Student: The target is an effector-binding domain-containing protein from Actinomycetes.

Target sequence: MNAQITTKQTDSLTIAGLTATAPDASRRSTGAVVQSLFGQVIDHMEAAGADRTTPIAHYVPDPDTPEVHITAGYAVPNGSVPGLEPHTLPPTQVASTIHQGAMATISTAYQALATWATANNRQHPLTSPTWREHYLEATGPDNSPWLVELQLELP

Starting minibinder: MTLEERLKKAFKKLEKDLKGFKPSPSMFREVLDQSDEVLEKVIEAIENSDYEEANFLLLYVLVQKKR

Co-folded model of the target and the binder:
């Protein structure tokens, strides 16, 4: 896959969401948690009458265990939705790529990000990197199931 | 068995087999609101224990914007 990888500075972003922990970084483990979180978040958004905006997932590997702390939610202007907590994603430098297509192939995009980070001396030497997924609407010419911007936070 | 009944059974299997999965009313409703083609893909992924595909399809259904 010829992923186009760019770097950019993100702005601070606050989402209304929920946090849970996956036992490891495997796609089976993180997938189970993130989709469950979005189901719960949507229940709260609907109960509050809040508009669903860009859905975002934030993955923070635990420094001491294989666990990954996952927050899933939606950007809201004031960050306040009953039953949900505001979660602020700090401004940071990211390596970014857009994945279009099946989630089964998303690991290839993550591998490209990791390879890029190593080749450019931007890998974290002592910790696993934090990463983000922004779930975009499908807008491609073939109406793919969805578009995901993957953001690997850089040291 | 209706597709709805198959989906309920599939969600029970997923809850048993997939650690960290927590079903919700919105998840069930959003999947039921899909075309029969998408709904069958979700059910079949779960019945075949293809949990990476099941997670992908469920996340897709939940996060796509409805218009």
């Amino acid at each position: 896959m010829n992923a186009q990888i760019t770097t950019k500075q993100t702005d601070s972003l606050t989402i209304a969401g929920l946090t849970a922990t996956a036992p490891d970084a495997s796609r089976r483990s993180t997938g189970a948690v993130v989709q469950s979180l979005f189901g719960q978040v949507i229940d709260h958004m609907e109960a509050a009458g809040a508009d669903r905006t860009t859905p975002i997932a934030h993955y923070v590997p635990d420094p001491d265990t294989p666990e990954v702390h996952i927050t899933a939610g939606y950007a809201v202007p004031n960050g306040s939705v009953p039953g949900l907590e505001p979660h602020t994603l700090p401004p940071t430098q990211v390596a970014s790529t857009i994945h279009q297509g099946a989630m089964a192939t998303i690991s290839t995009a993550y591998q490209a990000l990791a390879t890029w980070a190593t080749a450019n001396n931007r890998q974290h030497p002592l910790t696993s990197p934090t990463w983000r997924e922004h779930y975009l609407e499908a807008t491609g010419p073939d109406n793919s199931p969805w578009l995901v911007e993957l953001q690997l936070e850089l040291p | 068995m209706t597709l709805e009944e198959r989906l309920k059974k599939a969600f029970k299997k997923l809850e048993k087999d997939l650690k960290g999965f927590k079903p919700s009313p919105s998840m069930f409703r959003e999947v039921l609101d899909q075309s029969d083609e998408v709904l069958e893909k979700v059910i079949e992924a779960i019945e075949n224990s293809d949990y990476e595909e099941a997670n992908f399809l469920l996340l897709y259904v939940l996060v796509q914007k409805k218009r």

Tutor: All structures and binding outcomes here are computed predictions, not measurements.

Student: The first variant combines S24D and V63A. Binder Ser24, in a loop, hydrogen-bonds to the backbone of target Gly39, while Val63, in helix 4, rests on target Phe38, Pro55, Tyr135 and Trp146. Where does it stand against the start?

Tutor: Far behind in predicted binding, with no reliable placement on the target. Alanine may underfill a hydrophobic patch, or aspartate may disturb the loop, but the effects can't be separated. The start remains the parent, the design we build on.

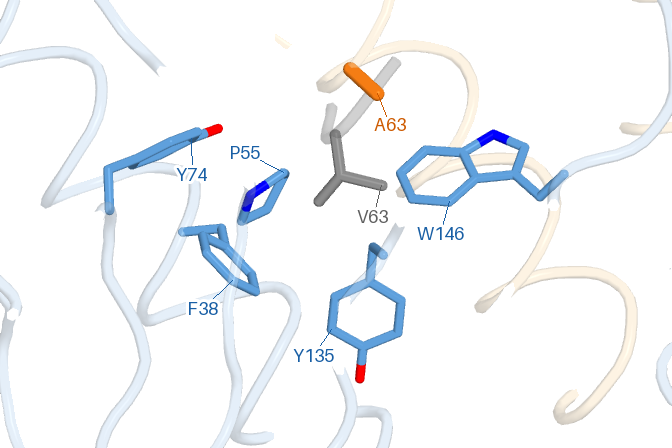
V63A is shown near target Phe38, Pro55, Tyr135 and Trp146, with the old side chain gray, the new one orange and target residues blue. Dashes in these pictures mark polar contacts in a single prediction; the text goes by what most predictions agree on, which may be fewer bonds.

Student: Binder loop residue Leu18 lies against target Arg28 and Ala32. Any binding penalty from L18F?

Tutor: Yes, a predicted penalty. Phenylalanine touches the same two residues, so the contacts don't readily explain it. Its ring may simply fit less well.

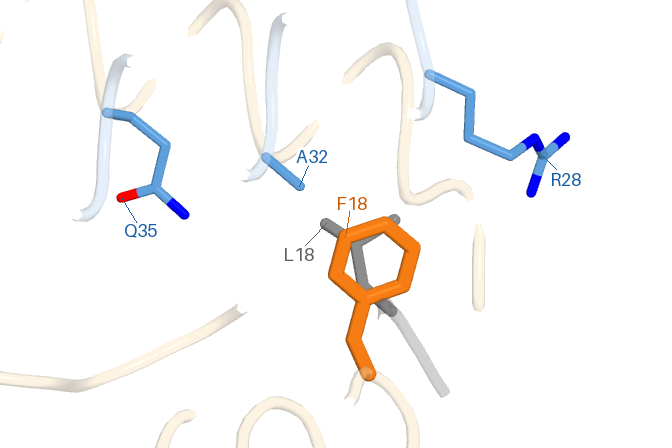
L18F is shown with target Arg28, Ala32 and Gln35.

Student: Arg29, in binder helix 2, forms a salt bridge with target Glu46. Does binding go down after R29Y?

Tutor: No, it is predicted to stay about level. Tyrosine makes no lasting contact, which suggests the bridge is dispensable. The change isn't kept.

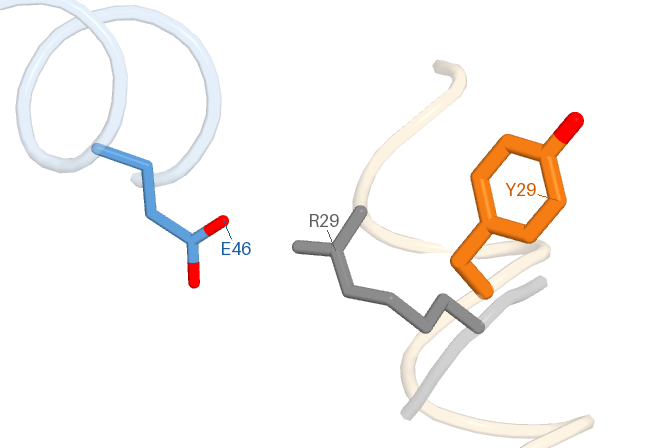
R29Y is shown with target Glu46.

Student: Next are S26K and R29N. Along helix 2 from that bridge, binder Ser26 touches target Ile42 and hydrogen-bonds to Asp43. I need something at least as good as the parent. Does this clear the bar?

Tutor: No, its predicted binding falls short. Lys26 touches target Ile42 and Asp43 and pairs with Glu46, but the hydrogen bonds to Asp43 vanish, and Asn29 finds no steady partner. Since Arg29 was replaceable before, S26K is the likelier cause, though it isn't tested alone.

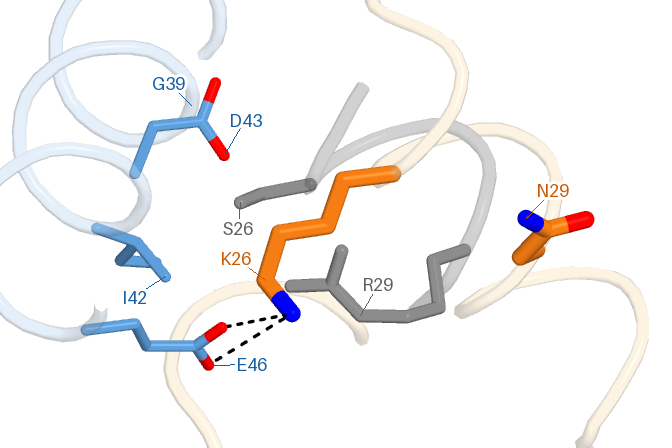
S26K and R29N are shown with target Ile42, Asp43 and Glu46.

Student: Leu59, in binder helix 4, sits against target Gln35, Phe38, Tyr135 and Trp146. Where does L59F stand relative to the parent?

Tutor: Far behind, as modelled. The ring also reaches target Val34, but binder Leu62 loses touch with target Phe38. The extra bulk probably crowds this patch.

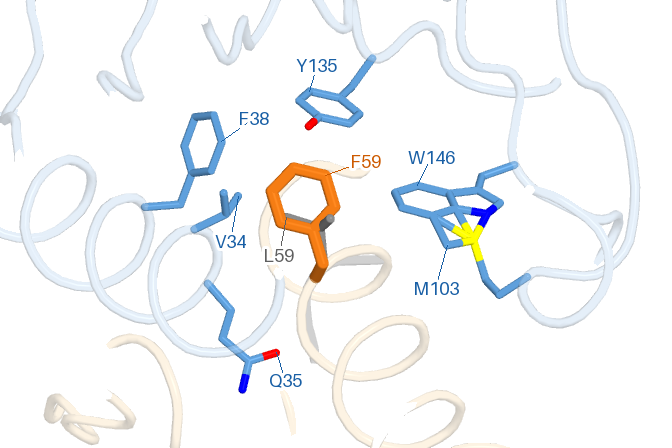
L59F is shown with target Val34, Gln35, Phe38, Tyr135 and Trp146.

Student: Glu53, in the same binder helix, has no steady target contact. Any penalty from E53R?

Tutor: None; the prediction is a gain. Arg53 forms a salt bridge with target Asp142, and binder Lys41 now meets target Pro141. A positive charge likely suits this acidic loop better than a negative one. This becomes the parent.

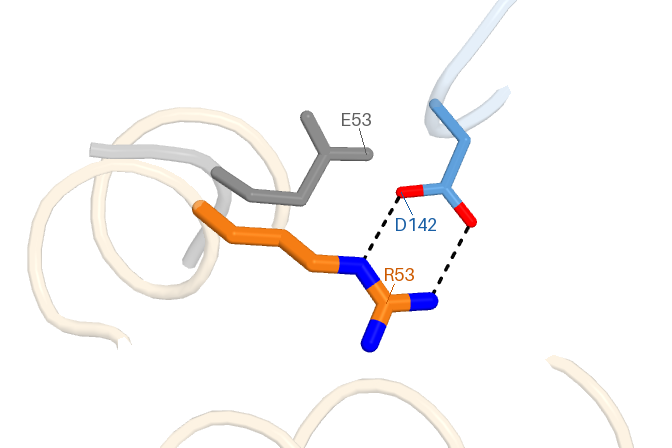
E53R is shown with target Asp142.

Student: Lys66, in the binder's tail, also lacks a steady partner. Does binding drop with K66R?

Tutor: No, computed binding stays about level. Arg66 only grazes target Arg52, probably too lightly to matter, and the parent stays.

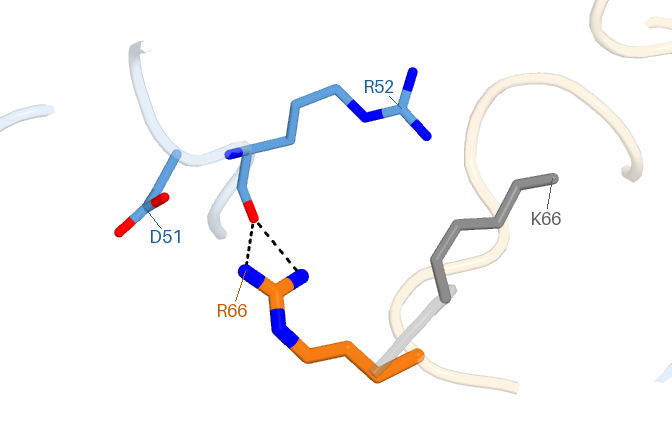
K66R is shown with target Asp51 and Arg52.

Student: Binder Leu18 still touches target Arg28 and Ala32. With Arg53 in place, does L18F at least match the parent?

Tutor: No, it again falls short in the prediction. The ring has the same partners, and extra contacts elsewhere don't compensate, so leucine's shape seems preferred.

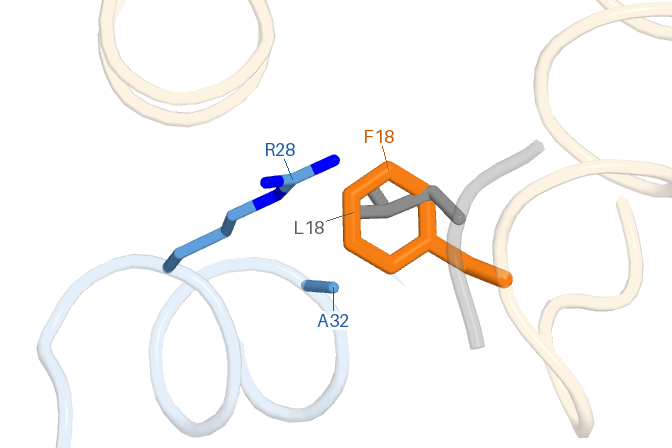
L18F is shown with target Arg28 and Ala32.

Student: Phe56, in binder helix 4, leans on target Met103 and Ala104. Where does F56E stand?

Tutor: Behind the parent in predicted binding. Glutamate touches target Met103 and Trp146 and hydrogen-bonds to both, to Met103 through its backbone. Those bonds may not repay the cost of placing a charge among largely nonpolar groups.

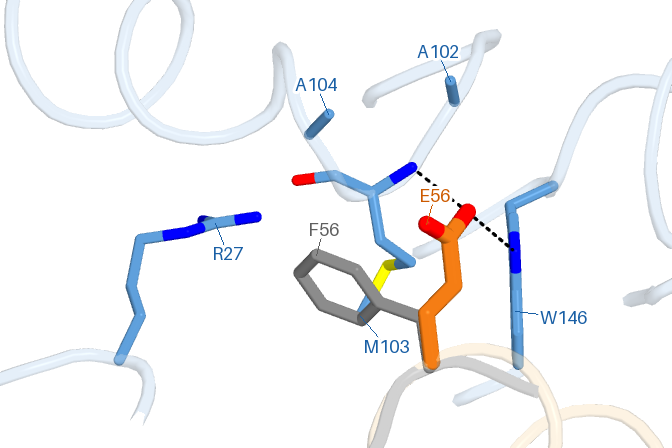
F56E is shown with target Met103, Ala104 and Trp146.

Student: In helix 4, binder Asn55 touches target Gly31 and hydrogen-bonds to Gln35 and the Arg28 backbone, while binder Leu57 touches target Pro141. Any penalty from N55Y with L57F?

Tutor: Yes, a penalty is predicted. Tyr55 contacts target Arg27, Gly31 and Gln35 without either hydrogen bond, and Phe57 lies on target Pro141 and Asp142. The lost bonds are a plausible cause, but neither change is isolated.

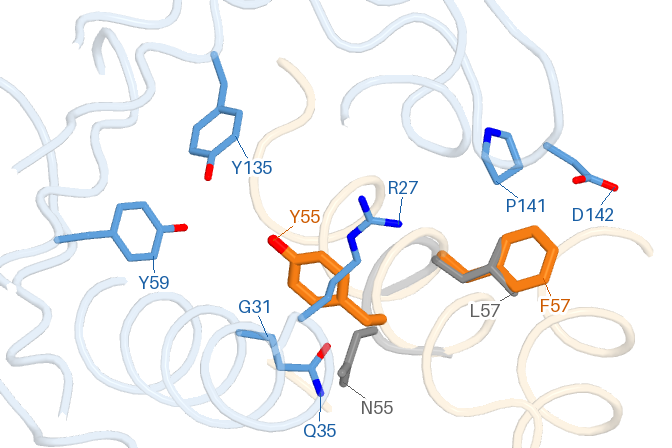
N55Y and L57F are shown with target Arg27, Gly31, Gln35, Pro141 and Asp142.

Student: Binder Leu59 now contacts target Phe38, Tyr135 and Trp146. Does binding go down after L59A?

Tutor: Yes, it is expected to go down. Alanine gains a backbone hydrogen bond to target Gln35 but reaches only Trp146 of the three aromatics. With phenylalanine also unfavorable, this site appears to suit leucine's size.

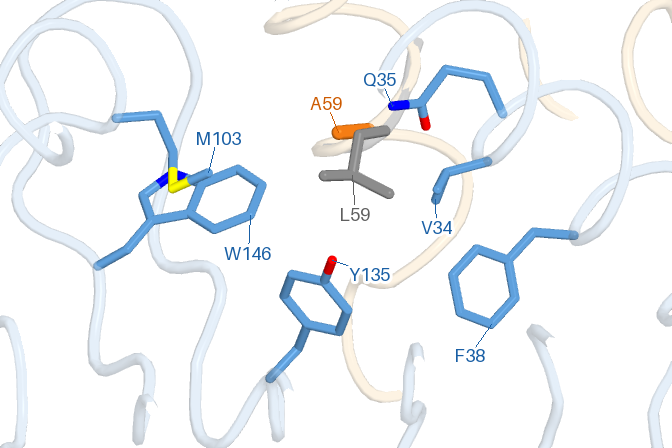
L59A is shown with target Gln35, Phe38, Tyr135 and Trp146.

Student: Its binder neighbor Leu58 rests on target Gln35. Is L58E at least as good as the parent?

Tutor: No, predicted binding falls far short. Glutamate keeps that contact and even adds a hydrogen bond to Gln35. The contacts don't explain so large a drop, though partly burying a charge might.

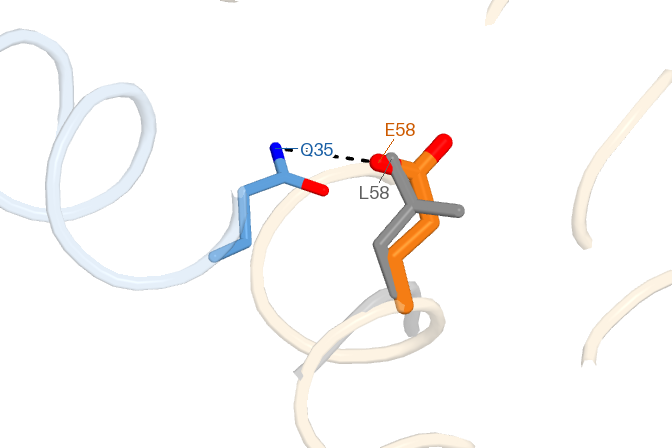
L58E is shown with target Gln35.

Student: Lys41, in binder helix 3, touches target Pro141 and forms a salt bridge with Asp142. How does K41Q compare with the parent?

Tutor: It falls behind in the prediction. Glutamine only brushes those residues and, being neutral, cannot keep the bridge. This again suggests that the loop favors positive partners.

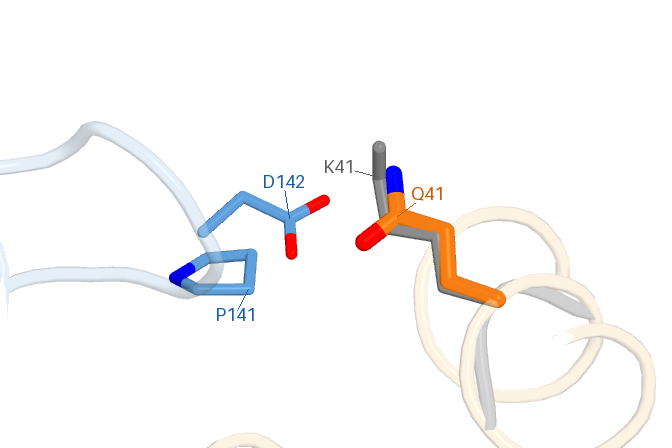
K41Q is shown with target Pro141 and Asp142.

Student: Binder loop residue Gly20 skims target Ala32, Val33 and Ser36. Leu62, in binder helix 4, contacts target Gln35, Phe38, Gly39 and Ile42, and its backbone hydrogen-bonds to Arg52. Any penalty from G20A with L62E?

Tutor: Yes, a large predicted penalty, and no dependable bound arrangement emerges. Glutamate would put a charge on a hydrophobic surface, and alanine could strain the loop. Either or both may be responsible.

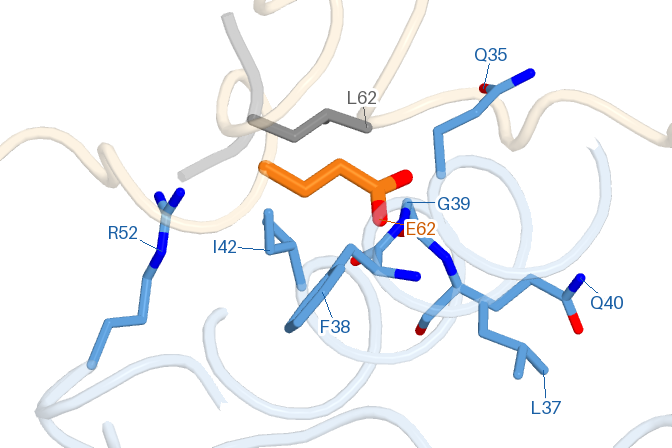
L62E, overlaid on the earlier design's pose, is shown with target Gln35, Phe38, Gly39, Ile42 and Arg52.

Student: Binder Phe56 touches target Met103 and Ala104, while binder Lys66 has no steady contact. Does binding drop with F56N and K66R together?

Tutor: No, predicted binding rises instead, and both changes enter the parent. Asn56 stays against target Met103, Arg66 grazes target Arg52, and binder Glu52 now meets target Arg28. K66R alone was level, which points to F56N or the combination. A small neutral residue may fit here more easily than a ring or a charge.

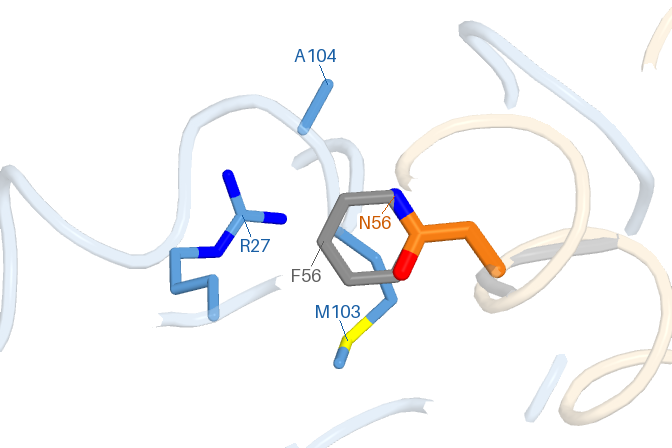
F56N is shown with target Arg27, Met103 and Ala104.

Student: Back to binder Leu18, against target Arg28 and Ala32. Does L18E clear the bar this parent sets?

Tutor: No, it is predicted to fall short. Glu18 forms a salt bridge with Arg28 and still touches Ala32, but binder Asn55 and Ser26 lose their hydrogen bonds to the target's backbone. The bridge may not make up for those and for leucine's packing.

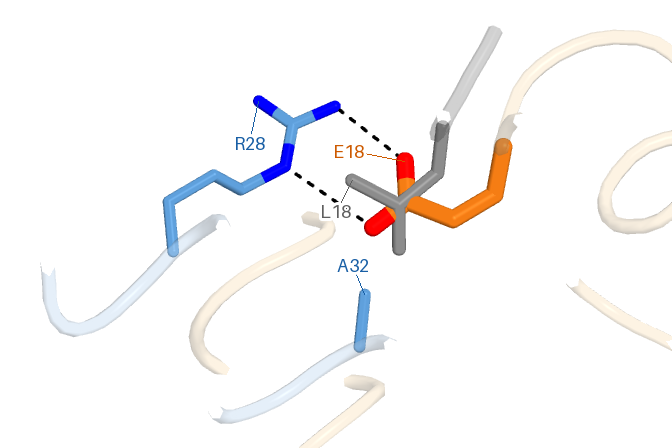
L18E is shown with target Arg28 and Ala32.

Student: Tyr51, in binder helix 4, also lies against target Arg28. Where does Y51D stand?

Tutor: Ahead of the parent in predicted binding, so it is kept. Aspartate retains the contact and adds a salt bridge with Arg28. It likely helps because it supplies the charge while leaving binder Leu18 and the Asn55 hydrogen bonds intact.

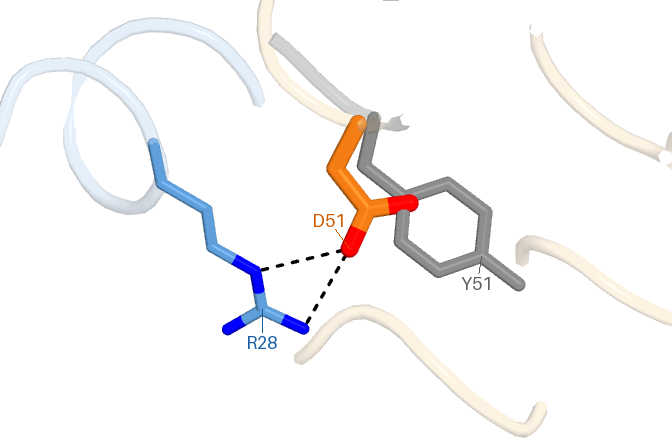
Y51D is shown with target Arg28.

Student: Which design is best overall?

Tutor: The one carrying Y51D, E53R, F56N and K66R. It is predicted to bind far better than the start, with a confidently modelled interface.

Final sequence: MTLEERLKKAFKKLEKDLKGFKPSPSMFREVLDQSDEVLEKVIEAIENSDDERANNLLLYVLVQKRR

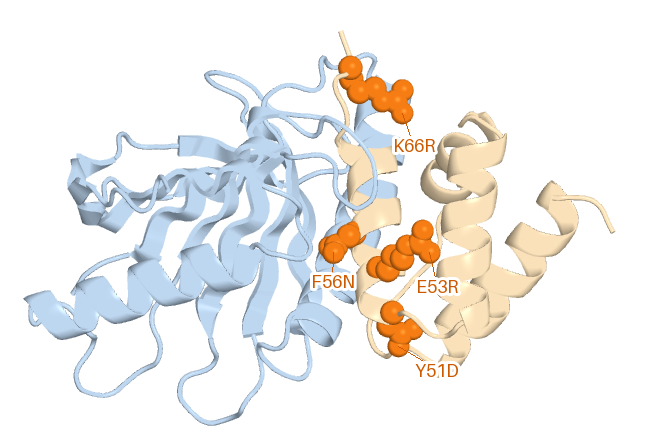
The whole final complex is shown with the target pale blue, the binder pale orange and side chains that differ from the start as orange spheres.

Student: What does this target want from a binder?

Tutor: The predictions favor a nonpolar face on helix 4, where binder Leu58, Leu59, Leu62 and Val63 cover target Gln35, Phe38, Ile42, Tyr135 and Trp146. Leucine beats both a larger and a smaller residue at 59, while the evidence for 62 and 63 comes only from paired changes. Binder position 18 also favors leucine.

Around that core, they favor complementary charges: binder Lys41 and Arg53 for target Asp142, and binder Asp51 for target Arg28. Less certainly, they favor small neutral polar residues at binder positions 26, 55 and 56. Positions 29 and 66 seem more tolerant.

They disfavor phenylalanine at binder positions 18 and 59, and glutamate at 18, 56, 58 and possibly 62. A new hydrogen bond or salt bridge need not improve predicted binding when it puts a charge where nonpolar packing used to be.